Researcher: The target is the Escherichia coli glycine cleavage system H protein, and the binder is a nanobody.

Target: MSNVPAELKYSKEHEWLRKEADGTYTVGITEHAQELLGDMVFVDLPEVGATVSAGDDCAVAESVKAASDIYAPVSGEIVAVNDALSDSPELVNSEPYAGGWIFKIKASDESELESLLDATAYEALLEDE

Starting nanobody: QVQLQESGGGLVQAGGSLRLSCAASGFIFRRHAMGWYRQAPGKEREFVAWITVDGDTDYADSVKGRFTISRDNAKNTVYLQMNSLKPEDTAVYYCARERRRFGDISLYWGQGTQVTVSS

Here is the predicted structure of the unmutated complex.
Amino acid sequence: MSNVPAELKYSKEHEWLRKEADGTYTVGITEHAQELLGDMVFVDLPEVGATVSAGDDCAVAESVKAASDIYAPVSGEIVAVNDALSDSPELVNSEPYAGGWIFKIKASDESELESLLDATAYEALLEDE
Amino acid sequence: QVQLQESGGGLVQAGGSLRLSCAASGFIFRRHAMGWYRQAPGKEREFVAWITVDGDTDYADSVKGRFTISRDNAKNTVYLQMNSLKPEDTAVYYCARERRRFGDISLYWGQGTQVTVSS
């Protein structure tokens, strides 16, 4: 089964969110999500400077057998993208919570974090699938 | 959130024309293929037209030569130009976008717009 780090927040759509020291949030897809997709071949990254609302899809993860839209877990501005994924999309498979991060967002409404799942609630969601 | 809003439906006489519009939000429009489906009363929803990100199109046989799908990436809008309308074109028309979920493929739908073709 997938690793579900205790310190992260999770969406029901299998995105994780980590608060960084500078107050921005790093977003990626979970170990479970990359297992469902299989070997990653391409990540269609959002544009830095784009404004998104929670629940907007803003990126695509594409594997050898499937693709999935990636949703913004919170509203805000995209402030960074992981350019390493252009050459090394397999980082999403091998390091989903580390080198496989996808984008960073400056949240516009911090209260939206209260709607996200903690690790225990996310693990419960996975057991129901 | 992904939202699709259709407009432009109405009542038209056979042989007439209508142009449907679908305003899209909650995603990067230019990166997604879009389409139209329709559902007549008591029938299953059926494919009408599809347009890819590169502008390639596909049509149901029943509408080829009469309907034209197009897109305007600057306005986040997809259109369906319907010419030479027939009574059998009467249906609710739905804008659609592919929904890709970890190997499952389904569709996002709009609310629909009614097209009624009278003789």

Where is the site?

Modeller: It spans the target's acidic Glu13, Asp44, Glu47, Asp57 and Asp69, strand residues His14 and Tyr71, and a hydrophobic helical patch at Ala33, Leu36 and Leu37. The nanobody approaches mainly through its CDR1 and CDR3 loops. Numbering is sequential, with no antibody scheme. All structures and binding outcomes here are computed, not measured.

Researcher: Call the best design so far the parent sequence. Its CDR1 Ile28 grazes target Asp57 and Cys58. Would p.Ile28Phe be an upgrade?

Modeller: No, a predicted downgrade. No reliable pose emerges to explain why.

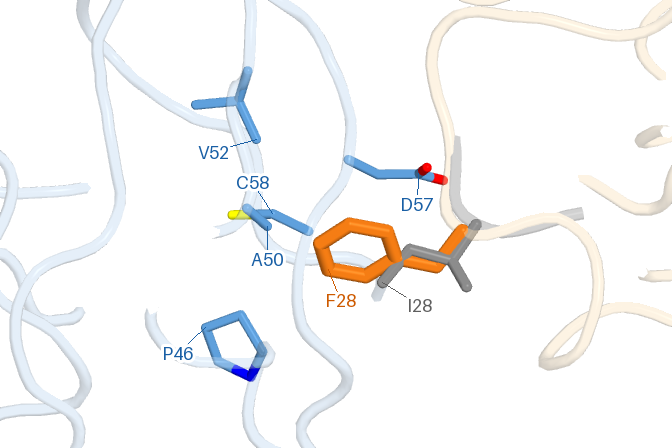
Mutation p.Ile28Phe near target Asp57 and Cys58, with the old side chain gray, the new orange and target residues blue. Throughout, dashed lines are the polar contacts of just the one model drawn; a bond that most other predictions lack is treated as absent in the text.

Researcher: CDR1 Arg31 packs and salt-bridges with target Asp44 and hydrogen-bonds to Leu45's backbone. Does p.Arg31Asn gain or lose affinity?

Modeller: Neither; predicted affinity is conserved. Asn31 hydrogen-bonds to Asp44. Binder Arg30 loses its salt bridge while Arg99 gains one, so the changes may offset. Ties leave the parent sequence unchanged.

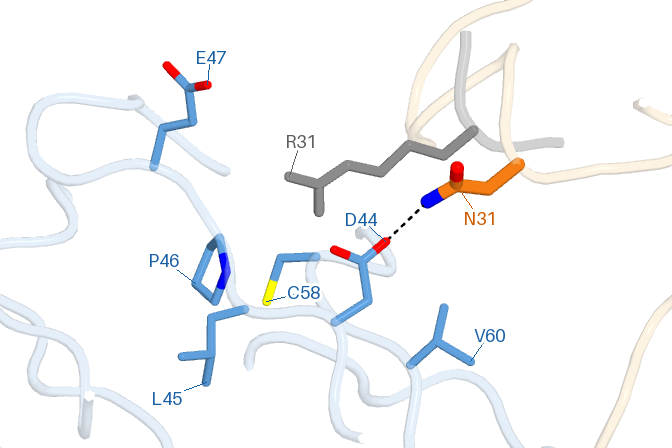
Mutation p.Arg31Asn near target Asp44 and Leu45.

Researcher: CDR3 Arg100 touches target Val60 and Ala67, and holds Asp69 by backbone hydrogen bonds and a salt bridge. Is p.Arg100Thr bad news?

Modeller: The prediction is neutral, though the variant's pose is uncertain.

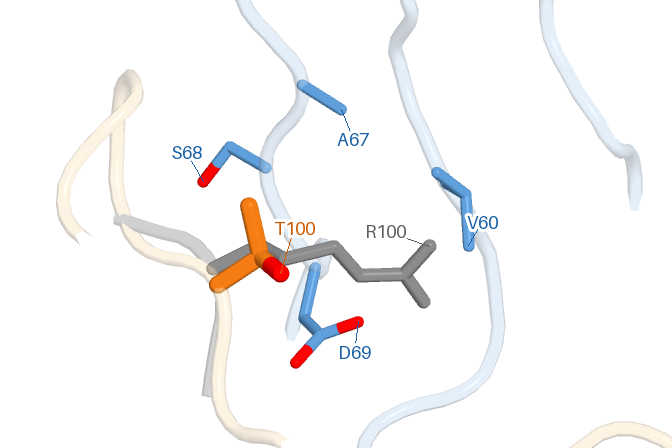
Mutation p.Arg100Thr near target Ala67 and Asp69.

Researcher: Evaluate p.Ile28Phe/p.Arg100Leu, replacing both that arginine and the isoleucine grazing target Cys58.

Modeller: No discernible effect on predicted affinity. Without a dependable pose, it is unclear why Phe28's earlier penalty disappears.

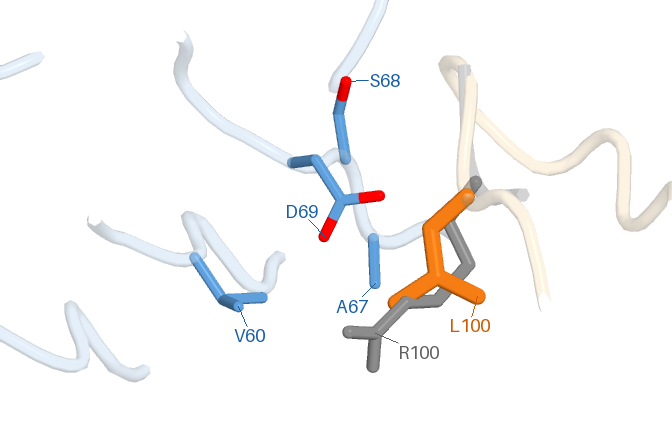
Mutation p.Arg100Leu near target Val60 and Asp69.

Researcher: CDR3 Phe102 nestles among target His14, Ala33, Leu36, Leu37 and Ser68. Would p.Phe102Tyr be an upgrade?

Modeller: Yes, a predicted upgrade, and it enters the parent sequence. Tyr102 keeps that packing, hydrogen-bonds to target Glu13's backbone, and bonds through its own backbone to Ala67 and Ser68. The benefit may come from adding polar contacts without sacrificing the ring.

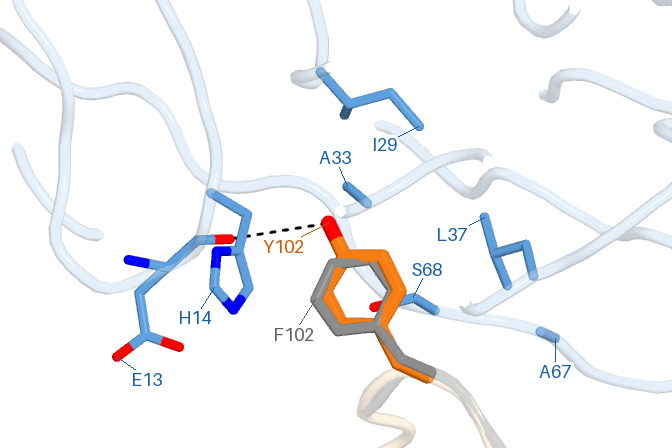
Mutation p.Phe102Tyr near target Glu13, His14 and Leu37.

Researcher: Does p.Arg31Ser/p.Arg100Leu, replacing the arginines paired with target Asp44 and Asp69, gain or lose affinity?

Modeller: Neither, in the model. Ser31 hydrogen-bonds to Asp44, while Leu100 rests against target Ala67 and Ser68 and keeps the backbone bonds. Those bonds may matter more than the charge.

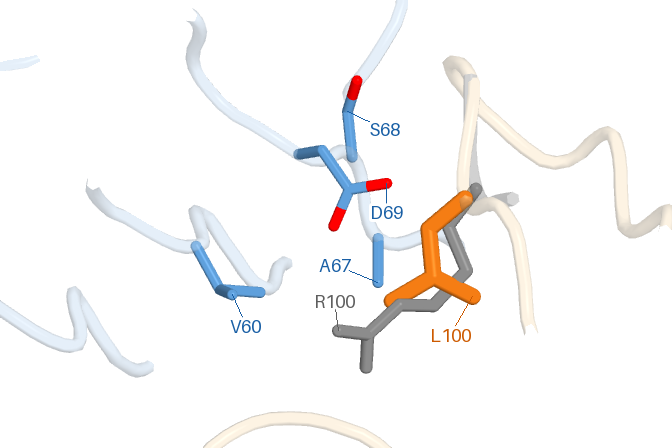
Mutation p.Arg100Leu near target Ala67 and Ser68.

Researcher: CDR3 Arg101 salt-bridges target Glu13, lies against Tyr71 and hydrogen-bonds to Ser68 and Asp69; binder Tyr102 covers the helical patch. Is p.Arg101His/p.Tyr102Thr bad news?

Modeller: Yes, predicted binding suffers badly, with no trustworthy pose. The blame cannot be divided between the mutations.

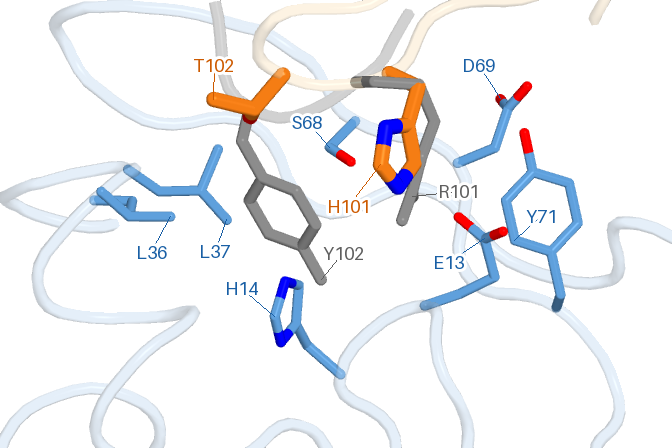
Mutations p.Arg101His/p.Tyr102Thr near target Glu13, Leu36 and Tyr71.

Researcher: Evaluate p.Arg31Ser alone, at the contact with target Asp44 and Leu45.

Modeller: Computed affinity is essentially unchanged. Ser31 makes no lasting contact here, suggesting that the arginine's salt bridge is dispensable.

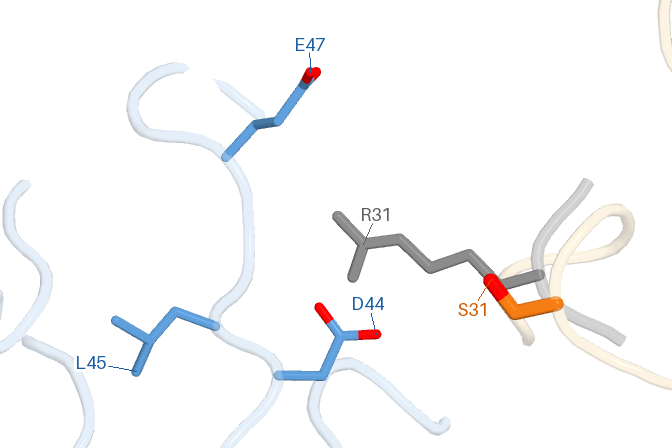
Mutation p.Arg31Ser near target Asp44 and Glu47.

Researcher: Suppose p.Tyr102Leu replaces the ring against target His14 and the helical patch. An upgrade?

Modeller: No, a large predicted downgrade, with no settled pose. Hydrophobicity alone seems insufficient; branched leucine probably cannot reproduce a flat ring's packing.

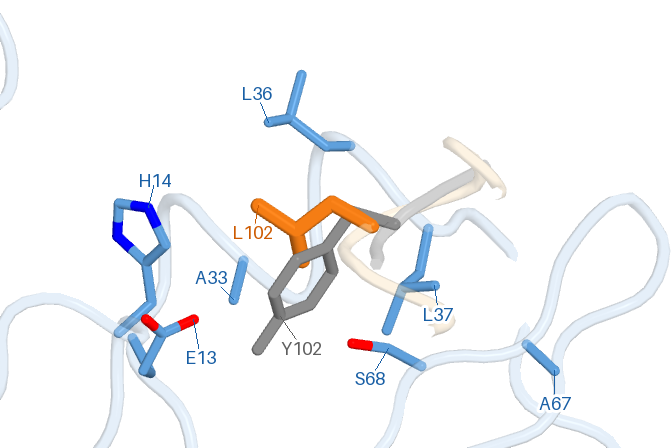
Mutation p.Tyr102Leu near target His14, Leu36 and Leu37.

Researcher: The binder's own Ala33, in CDR1, has no stable target contact. Does p.Ala33Ser gain or lose affinity?

Modeller: Neither; modelled affinity holds. Ser33 also finds no partner, so its hydroxyl probably adds nothing to the interface.

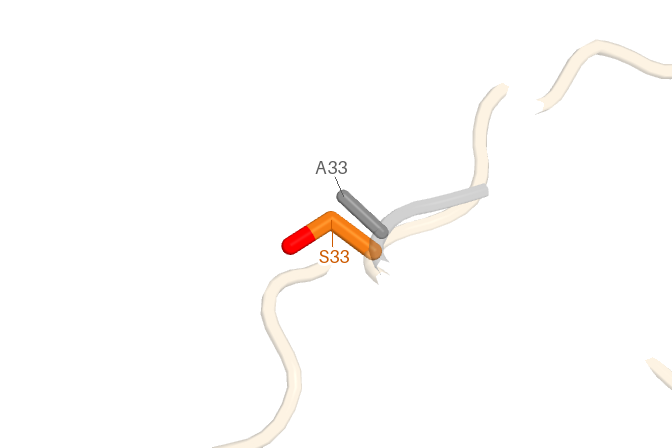
Mutation p.Ala33Ser, with no target residue close enough to draw.

Researcher: Binder Tyr102 both packs against the patch and bonds to target Glu13's backbone. Is p.Tyr102Gln bad news?

Modeller: Yes, predicted binding falls sharply, and the pose is unresolved. Glutamine can hydrogen-bond, but presumably lacks the broad nonpolar face this patch favors.

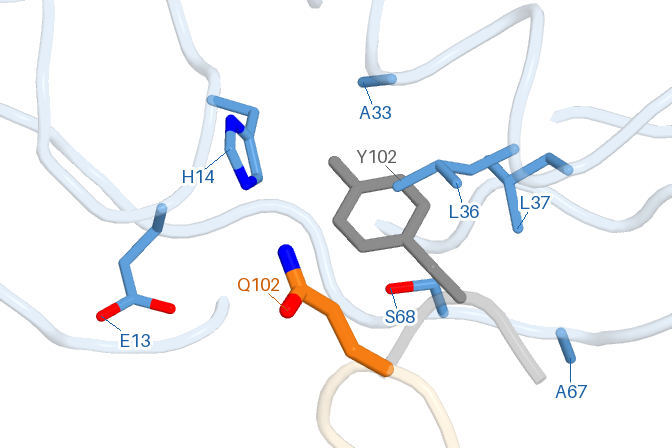
Mutation p.Tyr102Gln near target Glu13 and Leu37.

Researcher: Evaluate p.Arg100Met, where the arginine touches target Val60 and pairs with Asp69.

Modeller: No discernible effect is predicted. Like leucine, Met100 contacts target Ala67 and Ser68 and preserves the backbone bonds, again suggesting that charge is optional.

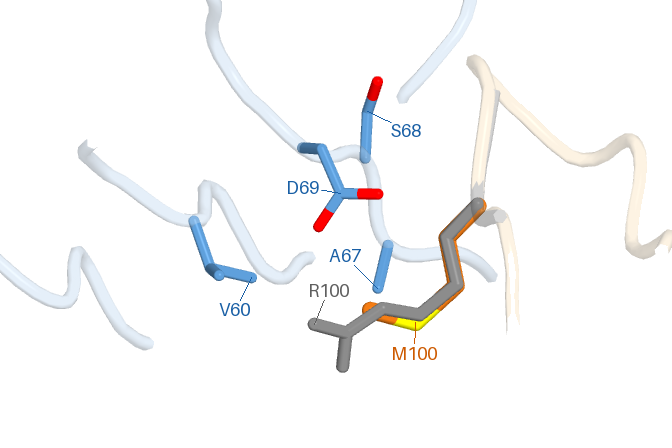
Mutation p.Arg100Met near target Ala67, Ser68 and Asp69.

Researcher: Binder Arg101 has its polar network with target Glu13, Ser68 and Asp69, and leans on Tyr71. Would p.Arg101Trp be an upgrade?

Modeller: Yes, a large predicted upgrade, carried into the parent sequence. Trp101 gives up that network and packs against target Glu13, His14 and Tyr71, while binder Gly103 gains a backbone bond to target Ala67. The broad indole probably covers this surface better, without the cost of stripping water from a charge.

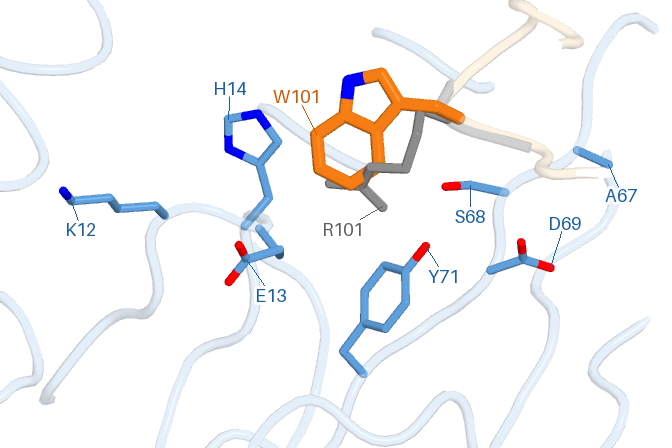
Mutation p.Arg101Trp near target Glu13, His14 and Tyr71.

Researcher: Binder Tyr102 still meets target His14 and the helical patch. Does p.Tyr102His gain or lose affinity?

Modeller: It loses a great deal of predicted affinity, and no clear pose forms. Histidine is aromatic, but perhaps too small and polar beside the target's leucines.

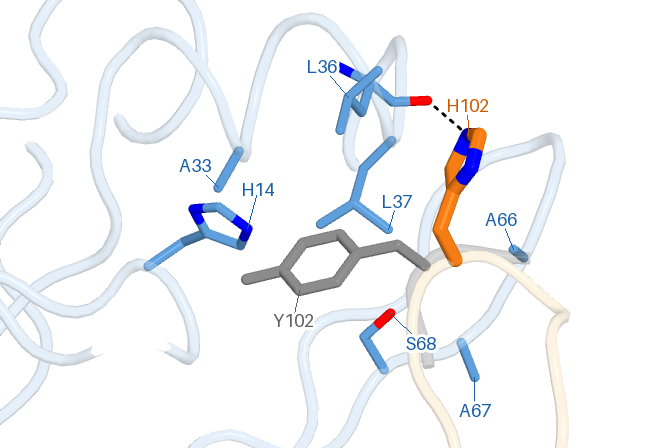
Mutation p.Tyr102His near target His14, Leu36 and Leu37.

Researcher: Binder Arg31 now pairs with target Asp44 and Glu47, and binder Arg100 with Asp69. Is p.Arg31Met/p.Arg100Leu bad news?

Modeller: No, it is predicted to be neutral. Met31 lies against target Asp44, Leu45, Pro46, Cys58 and Ala59, and Leu100 retains the backbone bonds. Packing may compensate for the lost salt bridges.

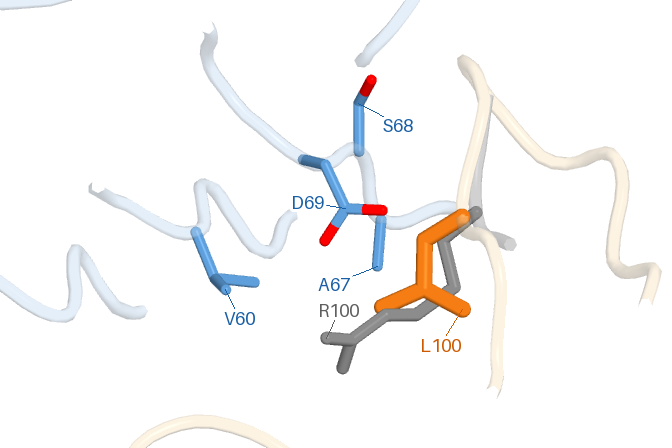
Mutation p.Arg100Leu near target Ser68 and Asp69.

Researcher: Evaluate p.Arg31Gln, at that same contact with target Asp44 and Glu47.

Modeller: Expected affinity stays level. Gln31 hydrogen-bonds to target Asp44 and Cys58's backbone, and touches Ala59 and Val60. This position apparently accepts varied chemistry.

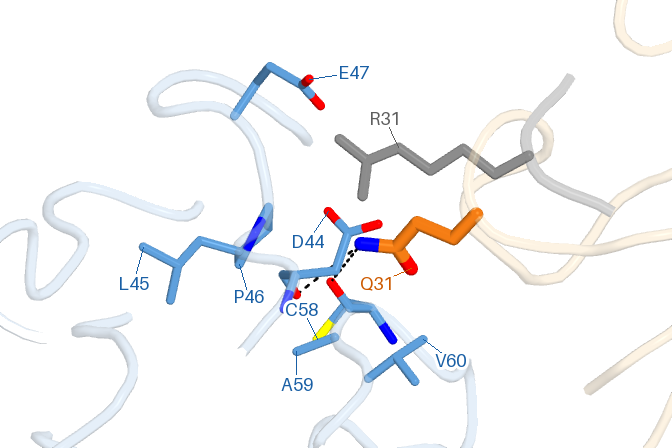
Mutation p.Arg31Gln near target Asp44, Cys58 and Val60.

Researcher: CDR1 Arg30 salt-bridges target Glu47; binder Arg100 contacts Ala67, Ser68 and Asp69. Would p.Arg30Asn/p.Arg100Tyr be an upgrade?

Modeller: Yes, a predicted upgrade, and both join the parent sequence. Asn30 has no persistent contact, while Tyr100 keeps the packing and backbone bonds without the salt bridge. The contacts do not explain the gain, and neither mutation can be credited alone.

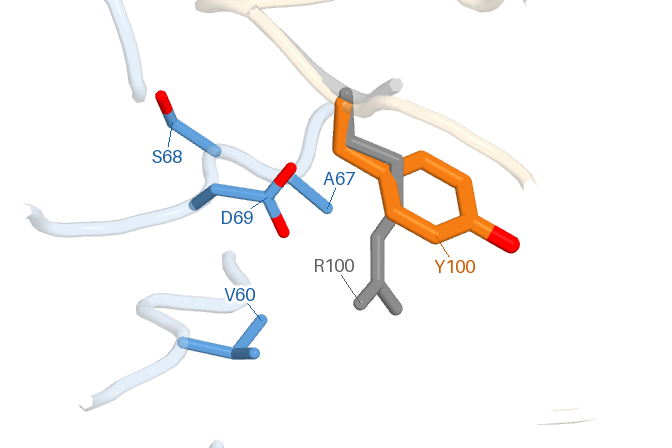
Mutation p.Arg100Tyr near target Ala67, Ser68 and Asp69.

Researcher: CDR1 Gly26 bonds backbone to backbone with target Asp57, and CDR3 Arg99 brushes Asp69 and Tyr71. Does p.Gly26Arg/p.Arg99His gain or lose affinity?

Modeller: It loses heavily in the prediction. Arg26 trades that bond for contacts with target Ser53 and Asp56, His99 stays peripheral, and binder Tyr108 loses its bond to target Tyr71. Losing glycine's flexibility may shift the pose, but either mutation could be responsible.

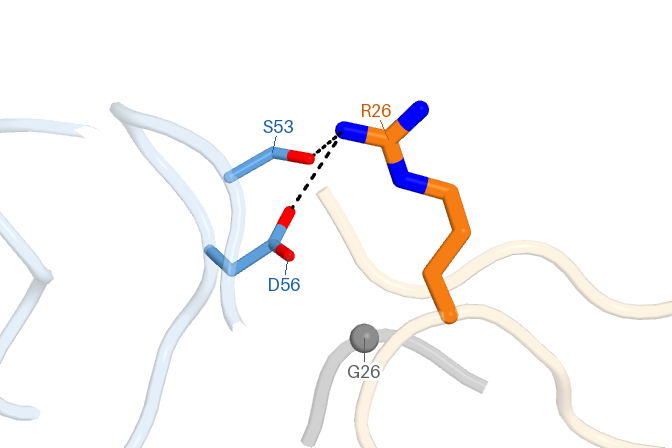
Mutation p.Gly26Arg near target Ser53 and Asp56, with the old binder laid onto the new pose.

Researcher: Binder Tyr102 covers the helical patch, its backbone bonded to target Ala67 and Ser68. Is p.Tyr102Phe bad news?

Modeller: No, predicted binding is about the same, so tyrosine stays. Phe102 keeps all those contacts. Tyrosine's earlier bond to target Glu13 is already absent from this parent sequence, which may explain why the hydroxyl now matters little.

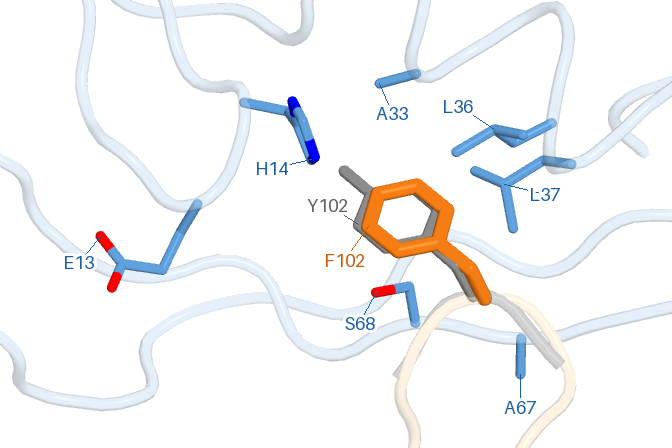
Mutation p.Tyr102Phe near target Glu13, His14 and Leu37.

Researcher: Which design is best overall?

Modeller: The variant p.Arg30Asn/p.Arg100Tyr/p.Arg101Trp/p.Phe102Tyr is predicted to bind far better than the start, with moderate confidence in its interface.

Its sequence: QVQLQESGGGLVQAGGSLRLSCAASGFIFNRHAMGWYRQAPGKEREFVAWITVDGDTDYADSVKGRFTISRDNAKNTVYLQMNSLKPEDTAVYYCARERYWYGDISLYWGQGTQVTVSS

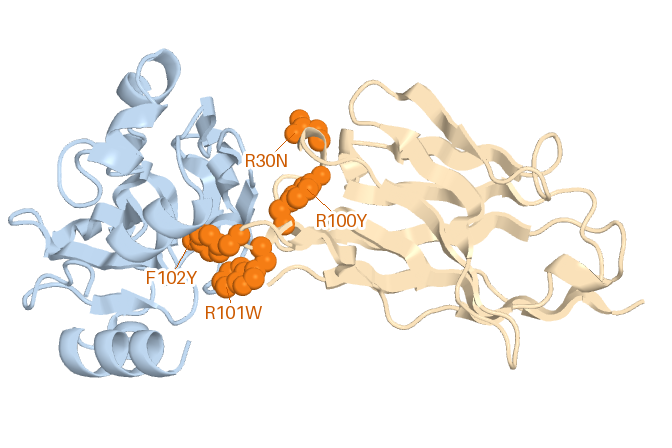
The final complex, target pale blue and binder pale orange, with side chains that differ from the start as orange spheres.

Researcher: What does this target want from a binder?

Modeller: Despite the acidic site, the predictions favor an aromatic CDR3: tryptophan at 101 against target Glu13, His14 and Tyr71, and tyrosine or phenylalanine at 102 against the helical patch. Binder positions 100, 102 and 103 add backbone bonds along target Ala67 to Asp69. Position 100 needs no charge, and tyrosine there is favored together with Asn30. Binder position 31 is tolerant. The predictions argue against leucine, glutamine or histidine at 102, p.Ile28Phe alone, and the pairs p.Arg101His/p.Tyr102Thr and p.Gly26Arg/p.Arg99His.